# Reshaping an antibody against a winged helix-turn-helix domain

The surface this antibody covered ran along a helix with both charged and nonpolar side chains, then across a neighboring stretch of strand and a serine-rich loop. It belonged to an ArnR1-like winged helix-turn-helix domain-containing protein from a Candidatus Verstraetearchaeota archaeon.

Target sequence: MAEESEDVKKAIEYLNEYWSVGILRFFSDLKMMGVSDPKAVLRALVEKGYVELTSSGVVNATDKLPKVKKAKTLADLLGF

The binder was an antibody Fv, with a heavy chain (HC) and a light chain (LC), each numbered sequentially rather than by an antibody scheme.

Starting design: VH: QVQLKESGPGLVAPSQSLSITCTVSGFSLTDYSVNWVRQPPGKGLEWLGMILYDGSTGYNSALKSRLSISKDNSKSQVFLKMNSLHTDDTARYYCAREQYNSMRYWGQGTTLTVSS VL: DIQMTQSPASLSASVGETVTITCRASGNPNFFLAWYQQKQGKSPQLLVYYMLLLRDGVPSRFSGSGSGTQYSLKINSLQPEDFGSYYCQHSYGSTRTFGGGTKLEIK

Structure prediction before any mutation:
């Protein structure tokens, strides 16, 4: 857990929900989550074996991606 | 530590066949594909072919009729065979491990001279 | 097979300059495009993979970009250790193709 940067942890959480995503959308969504350098995050995920990239630019999570569960708050359940 | 090392005959006469061995360590040939690349003196890189982790192969179409790539997974060896050599085949021959659709680890190469 | 046309074939530049090397493909490599550096007497070394990702240990002054049939390697603030030959390489199915190379010389 302390081994990975906060930005990489955000991307792992994202990919736990969105197993497959286009690279441009992935970068845009990571920036909206406060990641300043999405390309460096992608490189880290690839080098750890957590994702693979297709020729067309789809980012696919692998079975090596850590599973992350967040406790849901009442606000989360009600859609706030 | 991933390592690849090429070994071959060094000098071969024209019209004969070449056999070069790539011995690998630090990884399994059942997990990674291996490429063969050559470089004539003073010239650029030319891809020859590859053997995939599953044993299937791909070849440079201009050379395909003369090339054969095989491997022995248990001995950690990849083999390049080229028939009907001529002086234009004089080059340094490399093997390189594929990863992420690129050649991430390279051997130091071995020189082949085809003398007429 | 896909052809890779690399330009320029040779390039002279001074330390501190920014240079760009270009590859054109006869097809569409997309993200299966790599760049290699080769210093004289040495094996090639991977610099960029998936078109835009730097191999670990490659300085951030290197960057890869492109789309469609055109791809570029940019080197900002050229350093003495950057001189050598550069090659692009496309992967398509079970085939690979190198560009013709660019020799980058100091001056």
């Amino acid at each position: 857990m302390a081994e990975e940067s906060e930005d990489v942890k955000k991307a792992i959480e994202y990919l736990n929900e969105y197993w497959s995503v286009g690279i441009l959308r992935f970068f845009s969504d990571l920036k909206m989550m406060g990641v300043s350098d999405p390309k460096a995050v992608l490189r880290a995920l690839v080098e750890k074996g957590y994702v693979e990239l297709t020729s067309s630019g789809v980012v696919n999570a692998t079975d090596k991606l850590p599973k992350v569960k967040k406790a849901k708050t009442l606000a989360d359940l009600l859609g706030f | 530590q991933v390592q690849l090392k090429e070994s071959g005959p060094g000098l071969v006469a024209p019209s004969q066949s070449l056999s070069i061995t790539c011995t690998v360590s630090g990884f399994s040939l059942t997990d990674y594909s291996v490429n063969w690349v050559r470089q004539p003196p003073g010239k650029g890189l030319e891809w020859l072919g590859m053997i995939l982790y599953d044993g299937s192969t791909g070849y440079n179409s201009a050379l395909k009729s003369r090339l054969s790539i095989s491997k022995d997974n248990s001995k950690s060896q990849v083999f390049l065979k080229m028939n009907s050599l001529h002086t234009d085949d004089t080059a340094r021959y490399y093997c390189a491990r594929e990863q992420y659709n690129s050649m991430r680890y390279w051997g130091q190469g071995t020189t082949l001279t085809v003398s007429s | 097979d896909i052809q890779m046309t690399q330009s320029p074939a040779s390039l002279s530049a001074s330390v501190g300059e920014t240079v760009t090397i270009t590859c054109r493909a006869s097809g569409n490599p997309n993200f299966f495009l790599a760049w290699y550096q080769q210093k004289q007497g040495k094996s090639p070394q991977l610099l960029v993979y998936y078109m835009l990702l730097l191999r670990d240990g490659v300085p951030s002054r290197f960057s890869g970009s492109g789309s469609g049939t055109q791809y570029s390697l940019k080197i900002n603030s050229l350093q003495p250790e950057d001189f050598g030959s550069y090659y692009c390489q496309h992967s398509y199915g079970s085939t690979r193709t190198f560009g013709g190379g660019t020799k980058l010389e100091i001056k």

All structures and binding effects here are model predictions, and none is an experimental finding. Each variant was built from the running best and compared with it.

## 1. LC Phe31→Asn

In CDR-L1, LC Phe31 lay against target Ile23, Leu53, Ser55, Ser56 and Gly57, with a backbone-to-backbone hydrogen bond to Ser55. Predicted affinity fell sharply with asparagine, and the starting design stayed. The variant had no reliable placement on the target, probably because a small amide could not cover the ring's broad, partly nonpolar patch.

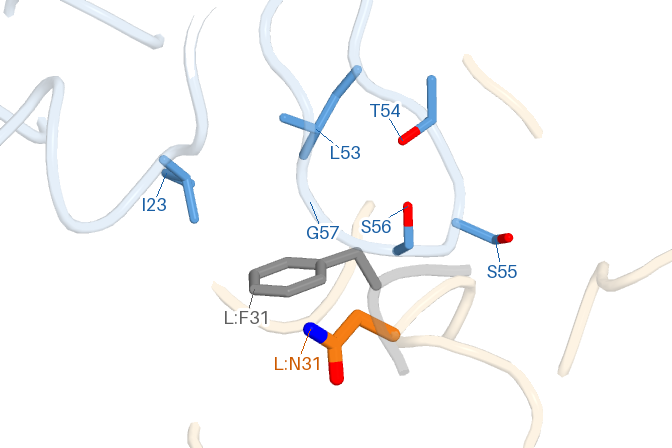
LC Phe31→Asn overlaid on the earlier pose, with the old side chain gray, the new one orange, and target Ile23 and Leu53 through Gly57 blue. Dashes in these pictures mark polar contacts in a single prediction; the text goes by what most predictions agree on, which may be fewer bonds.

## 2. LC Asn30→Ser

Next door, LC Asn30 only grazed target Ser55. The serine variant was predicted to bind much more tightly and became the running best. Serine also just brushed Ser55, while LC Phe32 gained contact with target Leu53. The smaller residue may have let the loop settle better, although the contacts hardly explain so large a gain.

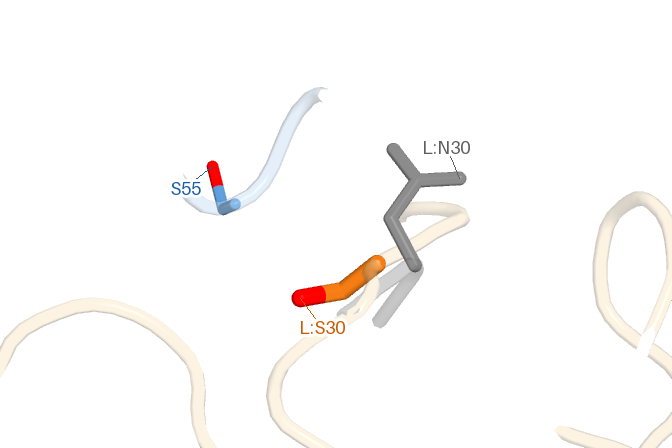
LC Asn30→Ser beside target Ser55.

## 3. LC Leu53→Asn

LC Leu53, in CDR-L2, rested on the target helix at Lys39, Leu42 and Arg43. The modelled interaction got far weaker, so leucine was kept. No dependable binding arrangement emerged. Lysine and arginine have long hydrocarbon stems, which together with Leu42 likely made a surface ill suited to an amide.

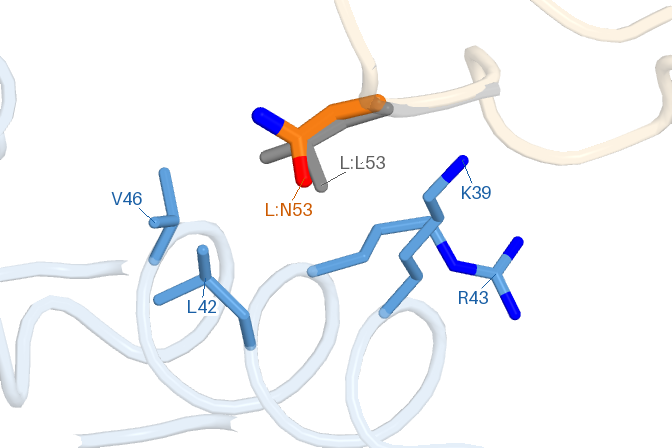
LC Leu53→Asn on the earlier pose, with target Lys39, Leu42, Arg43 and Val46.

## 4. LC Phe32→His

The CDR-L1 ring of LC Phe32 leaned on target Leu53, Thr54 and Ser55. Histidine was computed to be favorable and joined Ser30 in the running best.

It still touched Thr54 and Ser55, and now hydrogen-bonded to the target backbone at Leu53 and Ser55. A ring with polar nitrogens plausibly suited those exposed backbone groups. Elsewhere, the backbone of LC Leu54 gained a hydrogen bond to target Arg43, while HC Tyr100 lost contact with target Glu47.

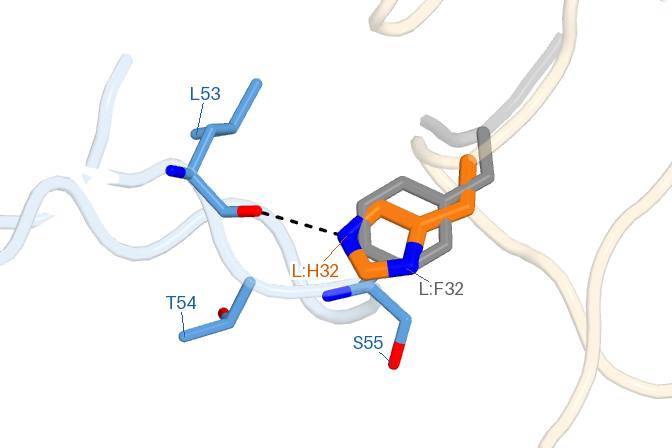
LC Phe32→His with target Leu53, Thr54 and Ser55.

## 5. HC Tyr100→His

From CDR-H3, HC Tyr100 touched target Val46 and hydrogen-bonded to its backbone. Predicted affinity was essentially unchanged, and the running best kept tyrosine. Histidine held the Val46 contact without the hydrogen bond, suggesting that the bond contributed little.

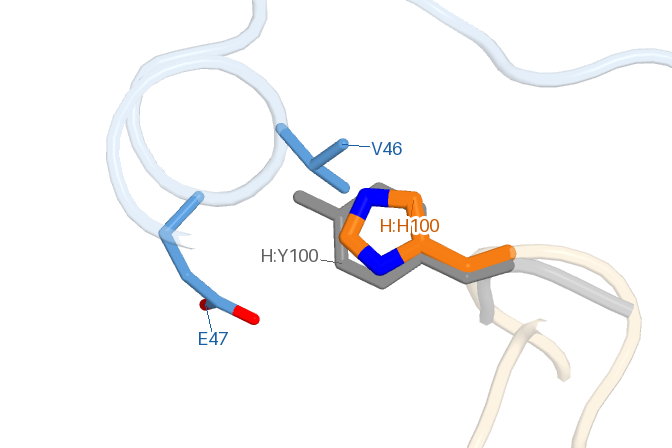
HC Tyr100→His near target Val46 and Glu47.

## 6. LC Leu53→Thr

In the running best, LC Leu53 nestled against target Leu42, Arg43 and Val46. Threonine was predicted to destabilize the complex severely and was dropped. The binder's position became uncertain. Like asparagine, threonine is smaller and more polar than leucine, so this site probably needed nonpolar bulk.

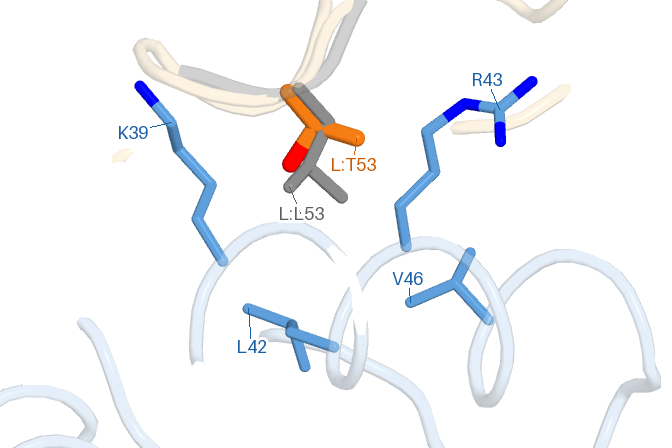
LC Leu53→Thr superimposed on the earlier pose, with target Lys39, Leu42, Arg43 and Val46.

## 7. LC Leu52→Glu

LC Leu52, also in CDR-L2, met target Ile23, Phe27 and Lys39. With glutamate, predicted affinity fell steeply, and the mutation was discarded. No trustworthy pose was found. Although Lys39 offered an opposite charge, placing a carboxylate near Ile23 and Phe27 likely cost more than any pairing could repay.

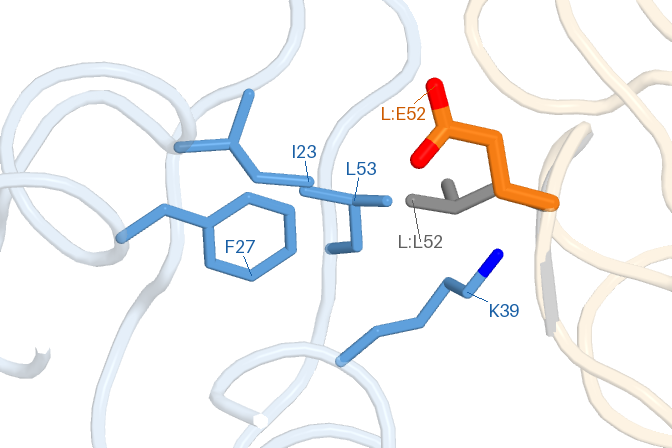
LC Leu52→Glu laid onto the earlier pose, with target Ile23, Phe27, Lys39 and Leu53.

## 8. LC Asp56→Tyr

At the end of CDR-L2, LC Asp56 formed a salt bridge with target Arg43. The modelled interaction got stronger with tyrosine, which was carried forward alongside Ser30 and His32.

The ring lay against both Arg43 and target Glu47. Exposed salt bridges often yield little because water competes for the charges, and a broad aromatic face may have made better use of these long side chains.

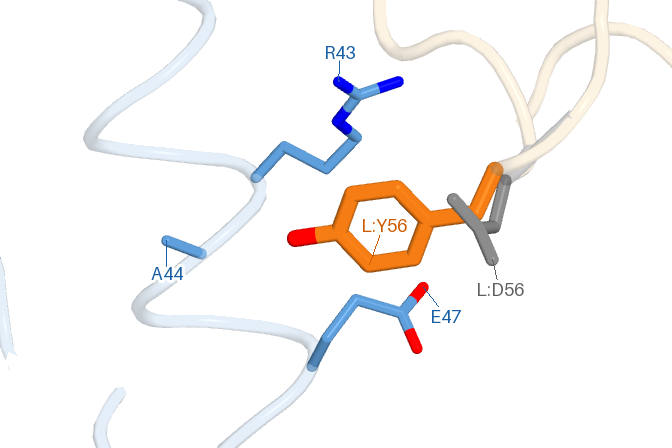
LC Asp56→Tyr with target Arg43, Ala44 and Glu47.

## 9. LC Leu52→Arg

In the updated running best, LC Leu52 was in contact with target Lys39. The arginine variant was predicted to bind far more weakly, leaving leucine in place. It could not be positioned with confidence. Repulsion from Lys39 may have contributed, but since glutamate also fared badly, the simpler inference is that the site preferred an uncharged, nonpolar residue.

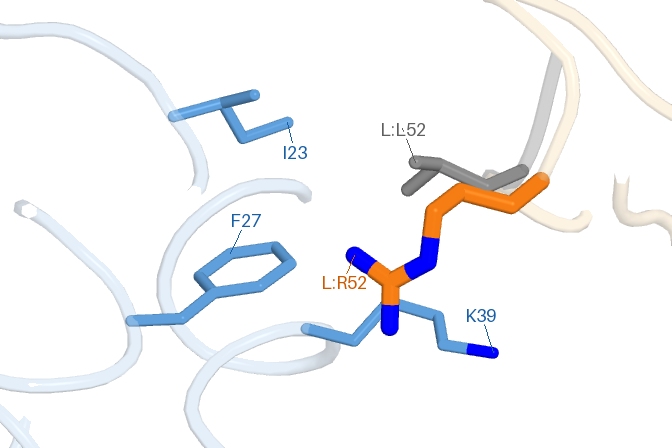
LC Leu52→Arg overlaid on the earlier pose, with target Ile23, Phe27 and Lys39.

## 10. HC Tyr100→Asn

HC Tyr100 now touched target Val46 and Glu47, still hydrogen-bonding to the Val46 backbone. Asparagine left the modelled interaction about as strong as before and was not adopted. It scarcely reached Val46. As with histidine, contacts were lost at little predicted cost, so this position seemed to carry little of the interface.

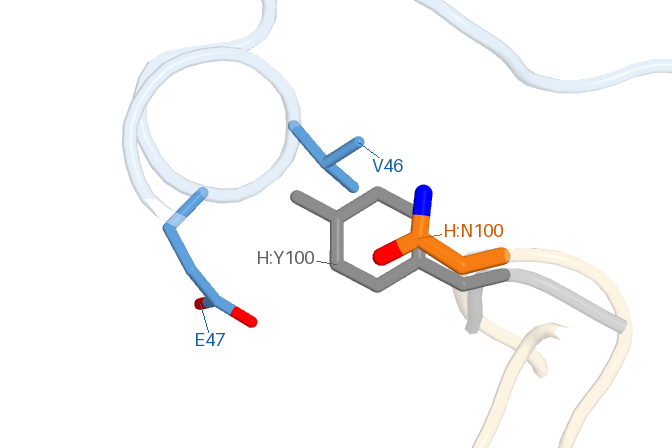
HC Tyr100→Asn near target Val46 and Glu47.

## 11. LC Tyr56→His

LC Tyr56 spanned target Arg43 and Glu47. Swapping it for histidine was computed to be strongly unfavorable, and tyrosine stayed. Histidine made only a glancing contact with Arg43. The smaller ring apparently offered neither tyrosine's coverage nor the earlier aspartate's salt bridge.

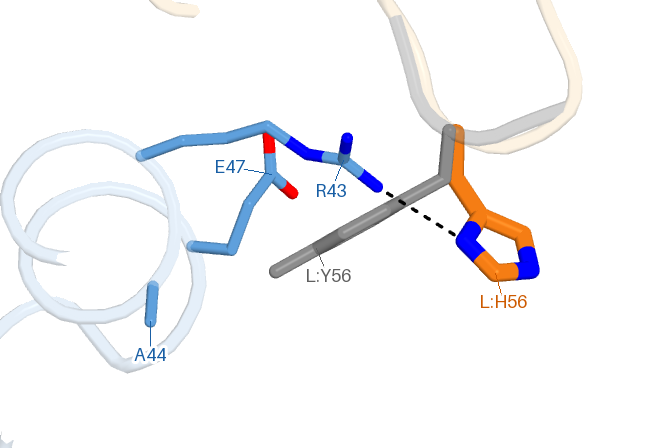
LC Tyr56→His with target Arg43, Ala44 and Glu47.

## 12. LC Tyr50→Met

At the start of CDR-L2, LC Tyr50 bridged target Val46 on the helix and target Leu53 on the strand. Predicted affinity fell a long way, and the running best was unchanged. The model gave no convincing arrangement for the complex. Methionine is nonpolar, but its flexible chain probably could not reproduce tyrosine's shape and reach.

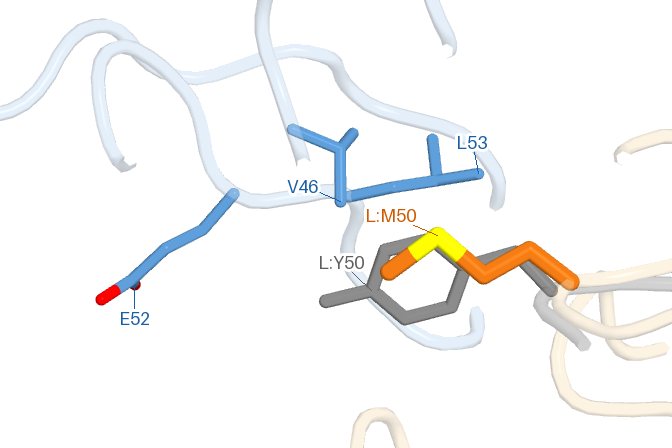
LC Tyr50→Met with target Val46, Glu52 and Leu53.

## 13. LC Leu54→Asp

LC Leu54, in CDR-L2, hydrogen-bonded through its backbone to target Arg43. Aspartate was predicted to destabilize the complex greatly and was set aside. The resulting pose was unreliable. A backbone bond should be available to either residue, so that contact does not explain the loss. Leucine may have supported the loop's shape.

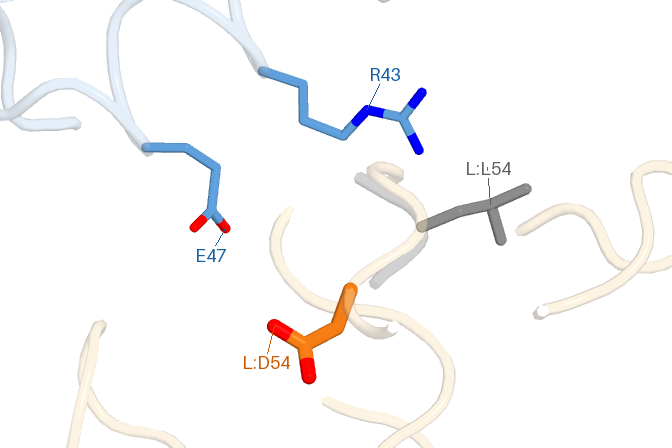
LC Leu54→Asp placed on the earlier pose, with target Arg43 and Glu47.

## 14. LC Ser30→Asn

This mutation restored the original residue where LC Ser30 lightly touched target Ser55. The variant was predicted to bind more weakly, so serine remained.

Asparagine hydrogen-bonded to the Ser55 backbone and touched target Ser56, while LC His32 gained contact with target Leu53 and a hydrogen bond to the target Thr54 backbone. However, LC Phe31 lost its packing against target Leu53 and Ser55, along with its backbone bond to Ser55. Unseating Phe31 seems to have outweighed the additions.

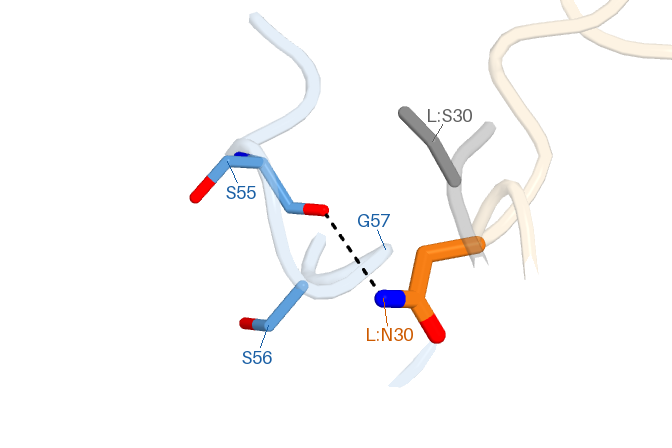
LC Ser30→Asn beside target Ser55, Ser56 and Gly57.

## 15. LC Tyr49→Pro

LC Tyr49, a framework residue just before CDR-L2, hydrogen-bonded to target Glu47. Proline made the modelled interaction much weaker and was not retained. No credible pose remained. Proline removes the hydroxyl and constrains the backbone, so either the missing bond or a distorted loop could have been responsible.

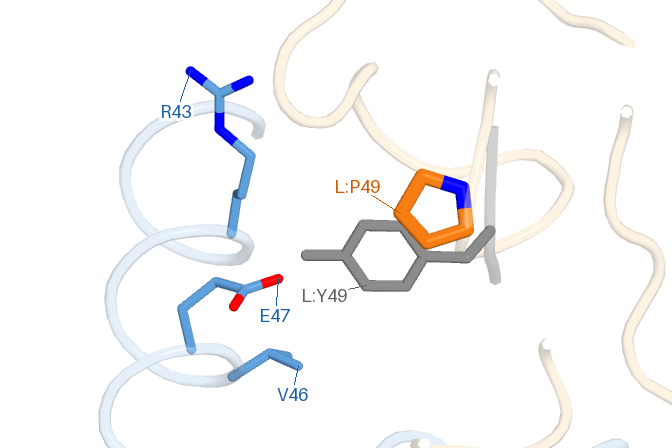
LC Tyr49→Pro superimposed on the earlier pose, with target Arg43, Val46 and Glu47.

## 16. LC Tyr50→Phe

Here LC Tyr50, which sat against target Val46 and Leu53, lost only its hydroxyl. Predicted affinity fell sharply, and tyrosine was kept.

Phenylalanine still touched Leu53 but no longer Val46, and LC Phe31 lost packing against target Leu53 and Ser55. Tyrosine had shown no hydrogen bond to the target, so the hydroxyl's role was unclear. Given methionine's result too, the whole side chain may have been needed to seat both loops.

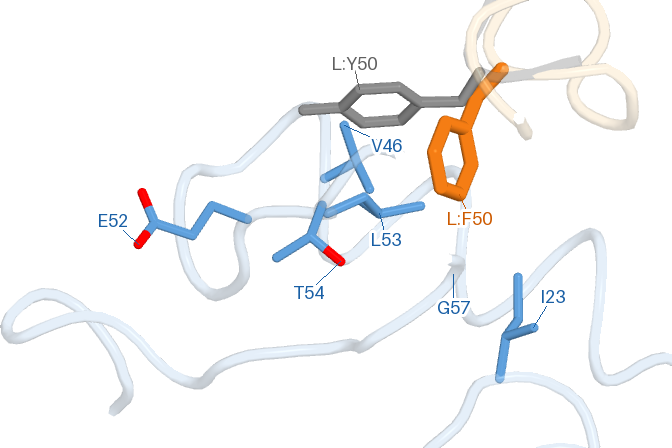
LC Tyr50→Phe with target Ile23, Val46, Glu52, Leu53, Thr54 and Gly57.

## What this target wants from a binder

The best design overall was variant 8, carrying LC Asn30→Ser + Phe32→His + Asp56→Tyr. It had a confidently modelled interface and was predicted to bind much more tightly than the starting design.

Final design: VH: QVQLKESGPGLVAPSQSLSITCTVSGFSLTDYSVNWVRQPPGKGLEWLGMILYDGSTGYNSALKSRLSISKDNSKSQVFLKMNSLHTDDTARYYCAREQYNSMRYWGQGTTLTVSS VL: DIQMTQSPASLSASVGETVTITCRASGNPSFHLAWYQQKQGKSPQLLVYYMLLLRYGVPSRFSGSGSGTQYSLKINSLQPEDFGSYYCQHSYGSTRTFGGGTKLEIK

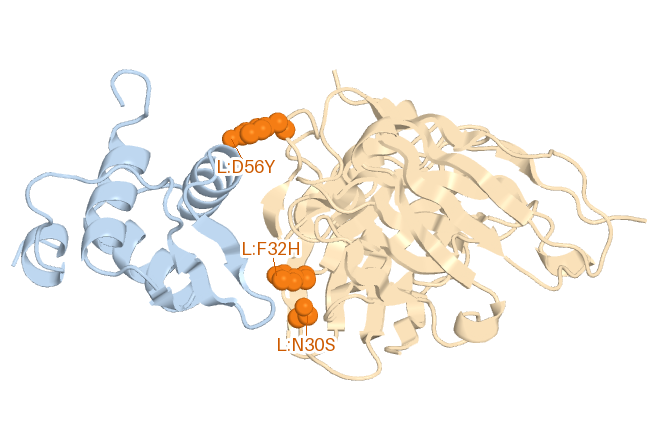
The whole final complex, with the target pale blue, the binder pale orange and side chains that differ from the start as orange spheres.

The predictions favored an interface carried mainly by the LC. Against the target's strand and loop, they called for a large nonpolar ring at LC 31, a hydrogen-bonding histidine at LC 32 and a small serine at LC 30. Along the helix, they favored leucines at LC 52 and 53, tyrosine at LC 50 between target Val46 and Leu53, and tyrosine at LC 56 across target Arg43 and Glu47.

LC Tyr49 and Leu54 also looked worth keeping, though each faced only one drastic replacement. HC 100 tolerated both substitutions, and the salt bridge from HC Arg104 to target Glu47 went untested.

The predictions argued against small polar residues at LC 31 or 53, either charge at LC 52, aspartate at LC 54, proline at LC 49, and trimming the tyrosines at LC 50 or 56. Even beside charged target residues, they generally favored well-fitted packing over an opposite charge.